# Side-chain replacements in a nanobody against a bacterial HIT domain protein

Target, a bacterial HIT domain-containing protein: MSPLDPRLGADTLSLGTVYGSRLLLMNNALLPWFILVPDTPHIELFELPAAQQSALLTAVNALSELLKTDLAAQKINVATIGNVVAQLHVHVVGRREDDFCWPGVVWGWGTQQRRAYAPDEATRIAAVVRTRLGTAFEPL

Starting nanobody: QLQLVESGGGLVQAGGSLRLSCTASGSTFIMGWFRQGPGKEREFVAYINFYTGRIYYADSVKGRFTISRDNAKNTLYLQMNSLKSEDTAVYYCAADENPYSINVVWGKGTRVTVSS

Here is the predicted structure of the unmutated complex.
Amino acid sequence: MSPLDPRLGADTLSLGTVYGSRLLLMNNALLPWFILVPDTPHIELFELPAAQQSALLTAVNALSELLKTDLAAQKINVATIGNVVAQLHVHVVGRREDDFCWPGVVWGWGTQQRRAYAPDEATRIAAVVRTRLGTAFEPL
Amino acid sequence: QLQLVESGGGLVQAGGSLRLSCTASGSTFIMGWFRQGPGKEREFVAYINFYTGRIYYADSVKGRFTISRDNAKNTLYLQMNSLKSEDTAVYYCAADENPYSINVVWGKGTRVTVSS
Repeated sequence: MSPLDPRLGADTLSLGTVYGSRLLLMNNALLPWFILVPDTPHIELFELPAAQQSALLTAVNALSELLKTDLAAQKINVATIGNVVAQLHVHVVGRREDDFCWPGVVWGWGTQQRRAYAPDEATRIAAVVRTRLGTAFEPL
Repeated sequence: QLQLVESGGGLVQAGGSLRLSCTASGSTFIMGWFRQGPGKEREFVAYINFYTGRIYYADSVKGRFTISRDNAKNTLYLQMNSLKSEDTAVYYCAADENPYSINVVWGKGTRVTVSS
């Protein structure tokens, strides 16, 4: 597994892997925010082998469905933004019309307001992921 | 570029009141107040989402602080009542110009000192 950029690690909780990508939870309990980090030295999506592109999109779609079904999201935001951290990473964010920064993107105001997960809250999120994704999810 | 200018900080005795102001030089989508106490990380205080009309307060200030704005003056206010020594901090105004912006603009801050 390629080493994780420390800046991605500093603000997240590592949950395990999903379809071969690292699964991180942004440490902000105000909204459910996952980050997928594929195992690759490449920094752009188009540089991934086709099989890895498919696995990554499968992970994005599985997390998106989980967010809507199990974590009360009304809309999903998906982005990859490598201007500060070049390591390829894909955000999958559950949004609600009553969330703290709707309809704005979470990379603006959303980075200024956070509440860290309590340990039991983070454990619950990991349990939801395990239940929904089954064998595709490999916990820490 | 959007600029934010805070005012109204000062020295006040515990139990007293202060009103902070923040004037924006342009349009804002969301505006609010954060504070940084001695040796502490910056923390959220209160904000208004102008798109939804919703107002949010940190639990530590709920019931004592009131956030409001005057649209004609493009000014955000923070009325701080029943002040405690724990409220001593530099208070920063922050804003986001529109829903598409990934940049949050910060004022230079105004110091509030609550003496016992």

The site runs from target E97 to Q113, mostly loop, with G108, W109 and Q112 in a helical stretch. In the starting complex, nanobody I30, F34, Y47, A94 and V104 gather around target W109, while nanobody F29, Y51 and P99 meet target P103. Numbering is sequential along each chain and follows no antibody scheme.

All structures and outcomes here come from computation, and none has been measured. Each step makes one replacement in the reference, the best design up to that point.

## Step 1: I30V

I30V is predicted to destabilize the complex. Nanobody I30 rests against target W109, and valine keeps the branching but is one carbon shorter. It may fall short of the indole, although the variant cannot be placed reliably enough to check. I30 stays.

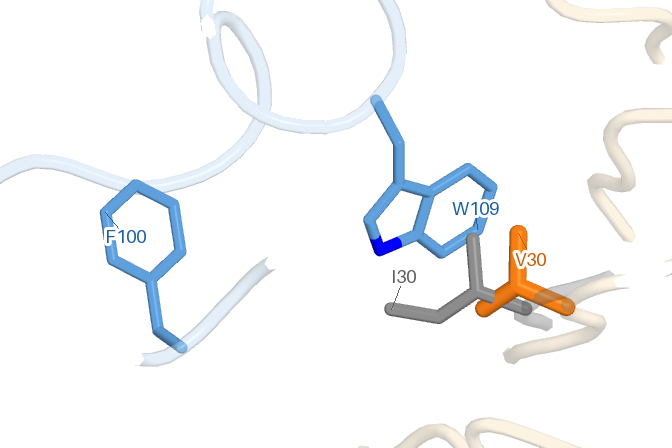
I30V beside target F100 and W109, with the old side chain in gray, the new one in orange and target residues in blue. Only one of the repeated predictions is pictured each time, with dashes for its possible hydrogen bonds; only those that persist from model to model count as bonds in the text.

## Step 2: P99V

The calculation favors P99V, which becomes the reference. Like the proline, valine contacts target P103 and makes a main-chain hydrogen bond with target V105, but it also reaches G104. Elsewhere, nanobody I30 gains packing against target C101 and nanobody D96 against W109, while nanobody R54 loses its hydrogen bond to the target D98 backbone. Glycine leaves the main chain exposed, and a branched hydrophobic group plausibly covers that surface better.

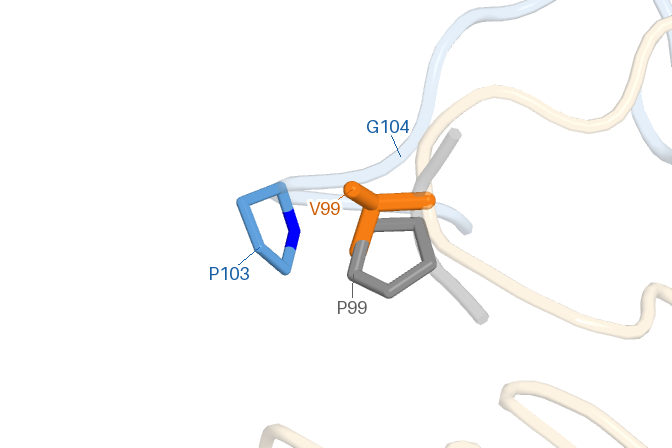
P99V with target P103 and G104.

## Step 3: R54E

With R54E the modelled interaction gets much weaker, so arginine is kept. R54 lies against target D98, in the middle of the acidic run E97, D98 and D99. The variant has no dependable pose, but repulsion between glutamate and those carboxylates is a likely cause.

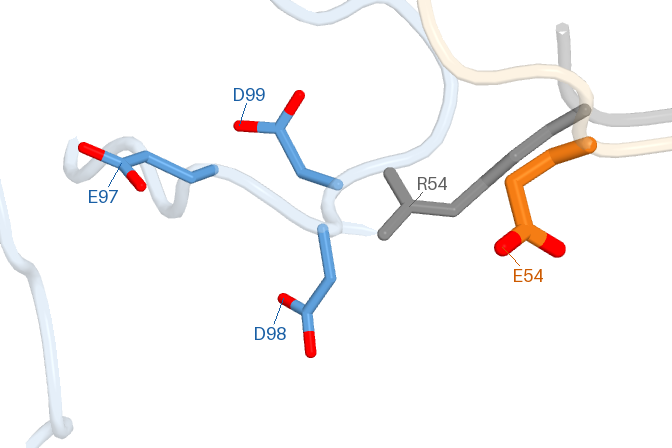
R54E near target E97, D98 and D99.

## Step 4: Y100H

Y100H is far inferior by the score and is dropped. Nanobody Y100 only grazes target V105, and the histidine variant's placement is uncertain, so the contacts do not explain so large a loss. The tyrosine may help shape its own loop.

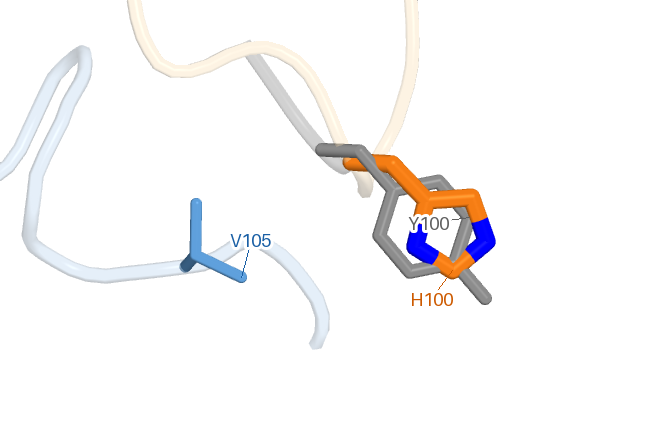
Y100H next to target V105.

## Step 5: I30R

I30R leaves the prediction essentially unchanged, and the reference keeps isoleucine. Arginine still lies against target W109, presumably through its aliphatic stem, but gives up C101. Nanobody R42 gains a hydrogen bond to target Q112, and nanobody Y56 engages the D99 backbone and F100. In exchange, nanobody D96 loses its bond to the W109 backbone, while V99 and V104 lose target G104 and Q112, respectively. These changes appear to cancel.

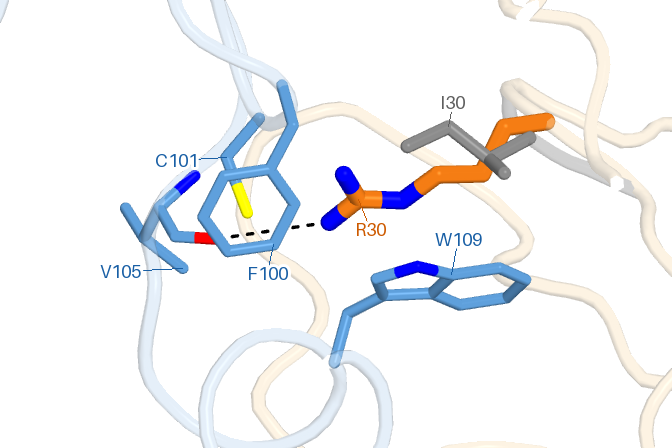
I30R among target F100, C101, V105 and W109.

## Step 6: Y56N

The predicted effect of Y56N is positive, and it is carried forward. Tyrosine only brushes target D98, D99 and F100, and asparagine makes no lasting contact, so the benefit is probably indirect. Hydrogen bonds form from nanobody R42 to target Q112 and from nanobody R54 to the D98 backbone, and nanobody D96 meets target G108. Meanwhile nanobody Y47 loses its bond to the F100 backbone, and V104 leaves target W109. Removing a peripheral ring may let the nanobody settle differently.

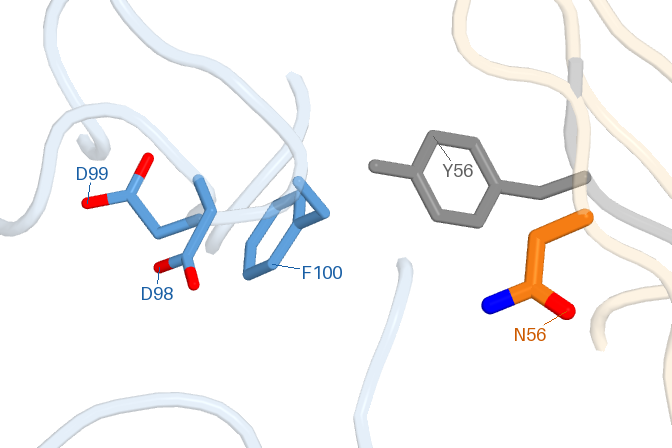
Y56N with target D98, D99 and F100.

## Step 7: Y47S

Y47S is predicted to stabilize the complex and joins the reference. The tyrosine touches target F100, W109 and Q113, whereas serine touches only W109. Nanobody V104 regains W109, and D96 loses target G108. Since the smaller residue does better despite touching less, I suspect the ring crowds this part of the site.

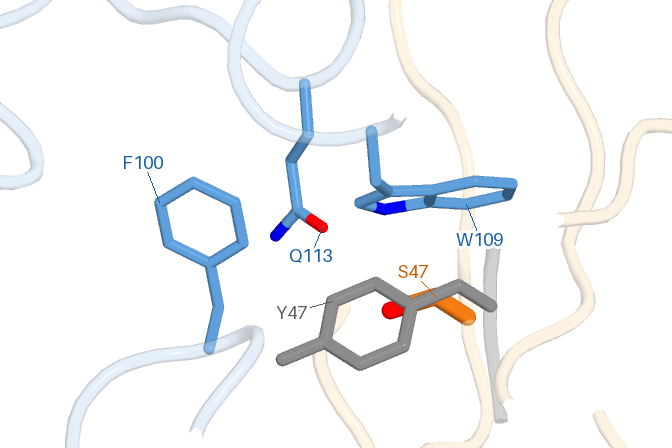
Y47S facing target F100, W109 and Q113.

## Step 8: A95R

A95R is disfavored by the calculation, so alanine remains. Neither side chain does more than skim target W109. Nanobody S47 trades its W109 contact for a hydrogen bond to Q113, and Y51 gains target W102, but nanobody F34 and R54 lose target Q113 and D98, respectively. The long, charged side chain may disturb its neighbours while adding little itself.

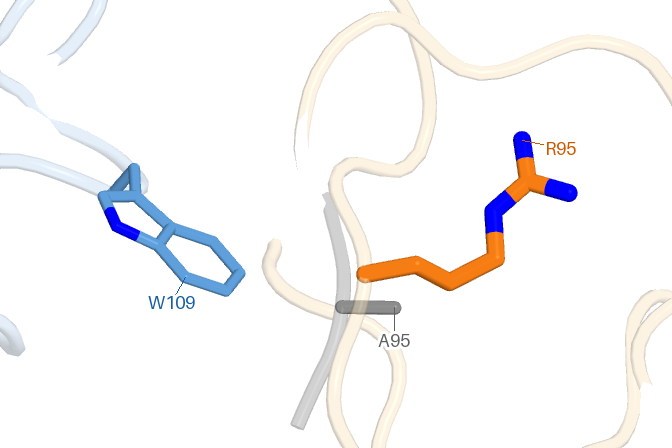
A95R near target W109.

## Step 9: V99P

Returning to proline weakens the modelled interaction, and V99 is retained. The main-chain bond to target V105 and the P103 contact survive, but G104 is lost. Nanobody F29 also loses target C101, F34 loses Q113, and D96 loses its bond to the W109 backbone, although S47 gains one to Q113. Valine thus outranks proline in two backgrounds, consistent with a benefit from covering G104.

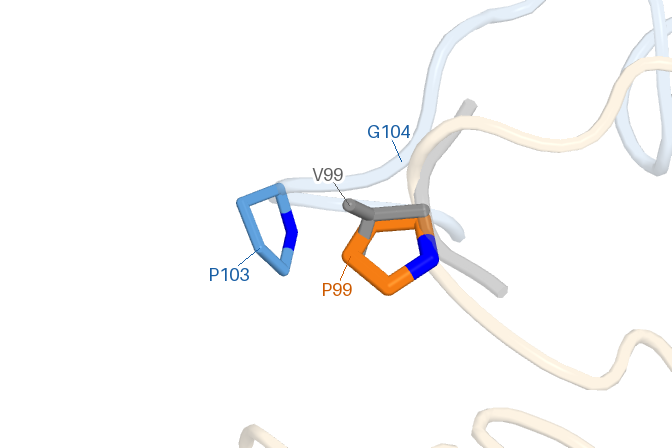
V99P with target P103 and G104.

## Step 10: Y51I

By the score, Y51I is about level with the reference, which keeps tyrosine. Both residues sit against target P103, suggesting that an aliphatic surface serves as well as a ring. Nanobody S47 gains a hydrogen bond to target Q113, while F29 loses target P103 and F34 loses Q113, with little net effect.

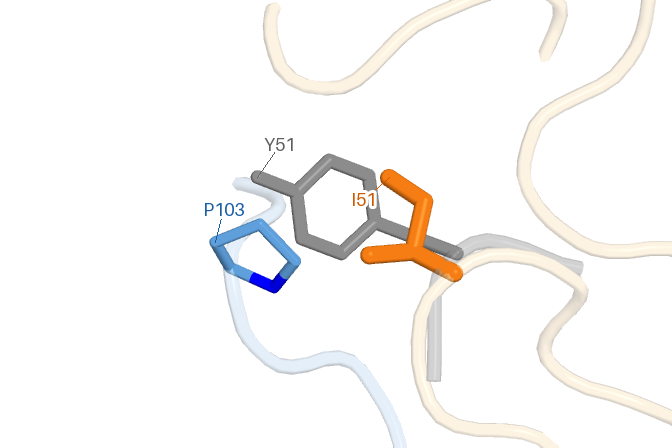
Y51I beside target P103.

## Step 11: N49S

N49S has a negative predicted effect and is set aside. Asparagine hydrogen-bonds to the target backbone at F100 and W102, while serine holds no consistent contact. The shorter hydroxyl probably cannot span the distance that the amide does.

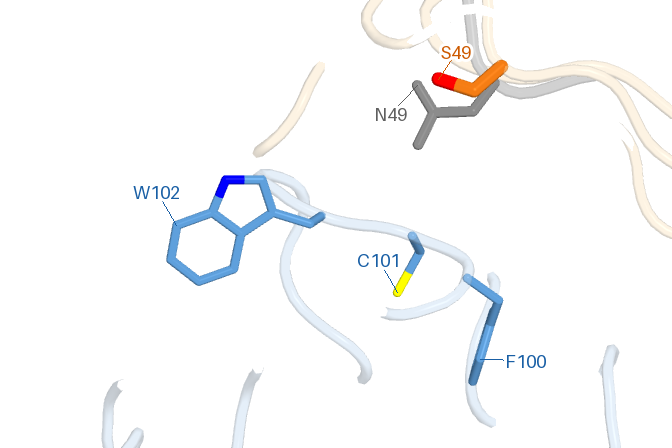
N49S along target F100, C101 and W102.

## Step 12: I102E

I102E is inferior by the score, so isoleucine stays. Glutamate still contacts target W107, and nanobody S47 loses target W109. Laying a carboxylate against an indole likely costs solvation that a hydrocarbon side chain does not have to give up.

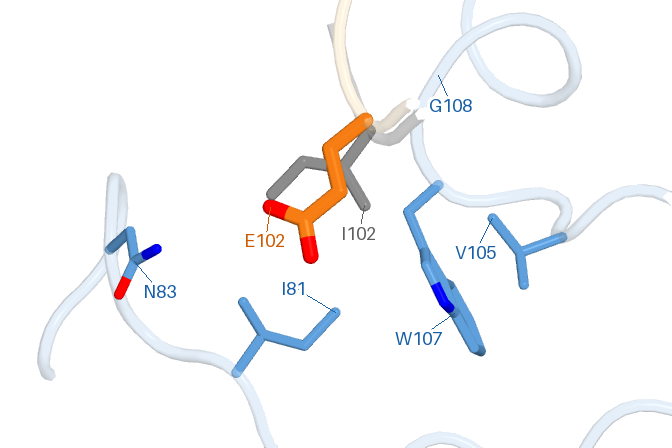
I102E with target I81, N83, V105, W107 and G108.

## Step 13: N103L

The calculation is largely indifferent to N103L, and it is not adopted. Either residue makes only glancing contact with target G108, which may be why exchanging polar for nonpolar matters so little.

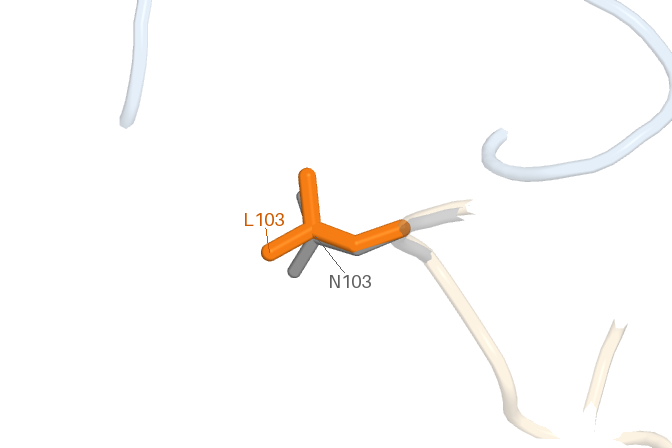
N103L, with no target residue close enough to be drawn.

## Step 14: D96W

D96W is predicted to destabilize the complex severely, and aspartate is kept. D96 both packs against target W109 and hydrogen-bonds to its backbone. Tryptophan lacks the acceptor oxygens and is probably too bulky here, though the variant gives no trustworthy pose to confirm this.

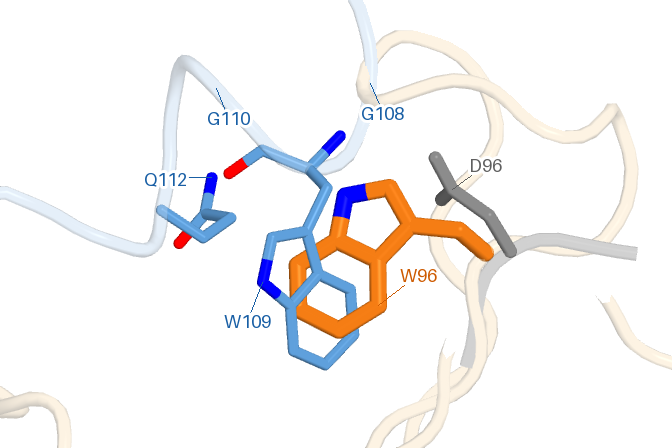
D96W laid onto the earlier design's pose, with target G108, W109, G110 and Q112.

## Step 15: I102V

The predicted effect of I102V is roughly neutral, leaving the reference as it is. Valine maintains the contact with target W107. Taken with I102E, this suggests that nonpolar character matters more here than exact length.

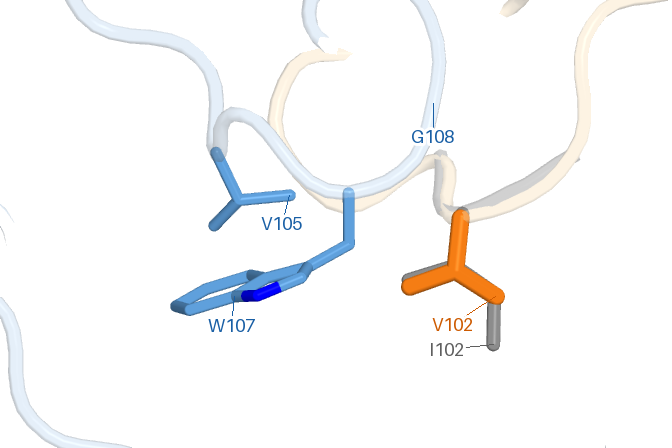
I102V near target V105, W107 and G108.

## The final design

The best design of the series carries P99V, Y56N and Y47S: QLQLVESGGGLVQAGGSLRLSCTASGSTFIMGWFRQGPGKEREFVASINFYTGRINYADSVKGRFTISRDNAKNTLYLQMNSLKSEDTAVYYCAADENVYSINVVWGKGTRVTVSS

It is far superior to the start by the score, and its interface is predicted with moderate confidence.

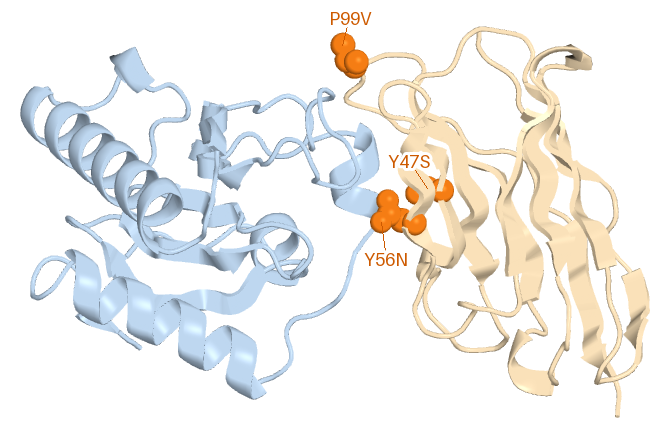
The final complex, with the target in pale blue, the nanobody in pale orange and side chains that differ from the start as orange spheres.

## What this target wants from a binder

The predictions favor a largely nonpolar enclosure for target W109, formed by nanobody I30, F34, A94 and V104 together with a small S47. Position 30 seems to need reach, since arginine matches isoleucine and valine does not. Over target P103 and G104, valine is preferred to proline at 99, alongside F29 and either tyrosine or isoleucine at 51. Target W107 accepts isoleucine or valine at 102.

The favored polar residues address the target's backbone: N49 at F100 and W102, and D96 at W109. Arginine at 54 suits the acidic loop, and asparagine is preferred to tyrosine at 56. Nanobody R42, F44 and W106 meet target Q112 or Q113, but no replacement tests them.

The calculation argues against glutamate at 54 or 102, arginine at 95, tryptophan at 96 and serine at 49. It also strongly prefers nanobody Y100 to histidine, so a residue with little target contact is not necessarily free to change.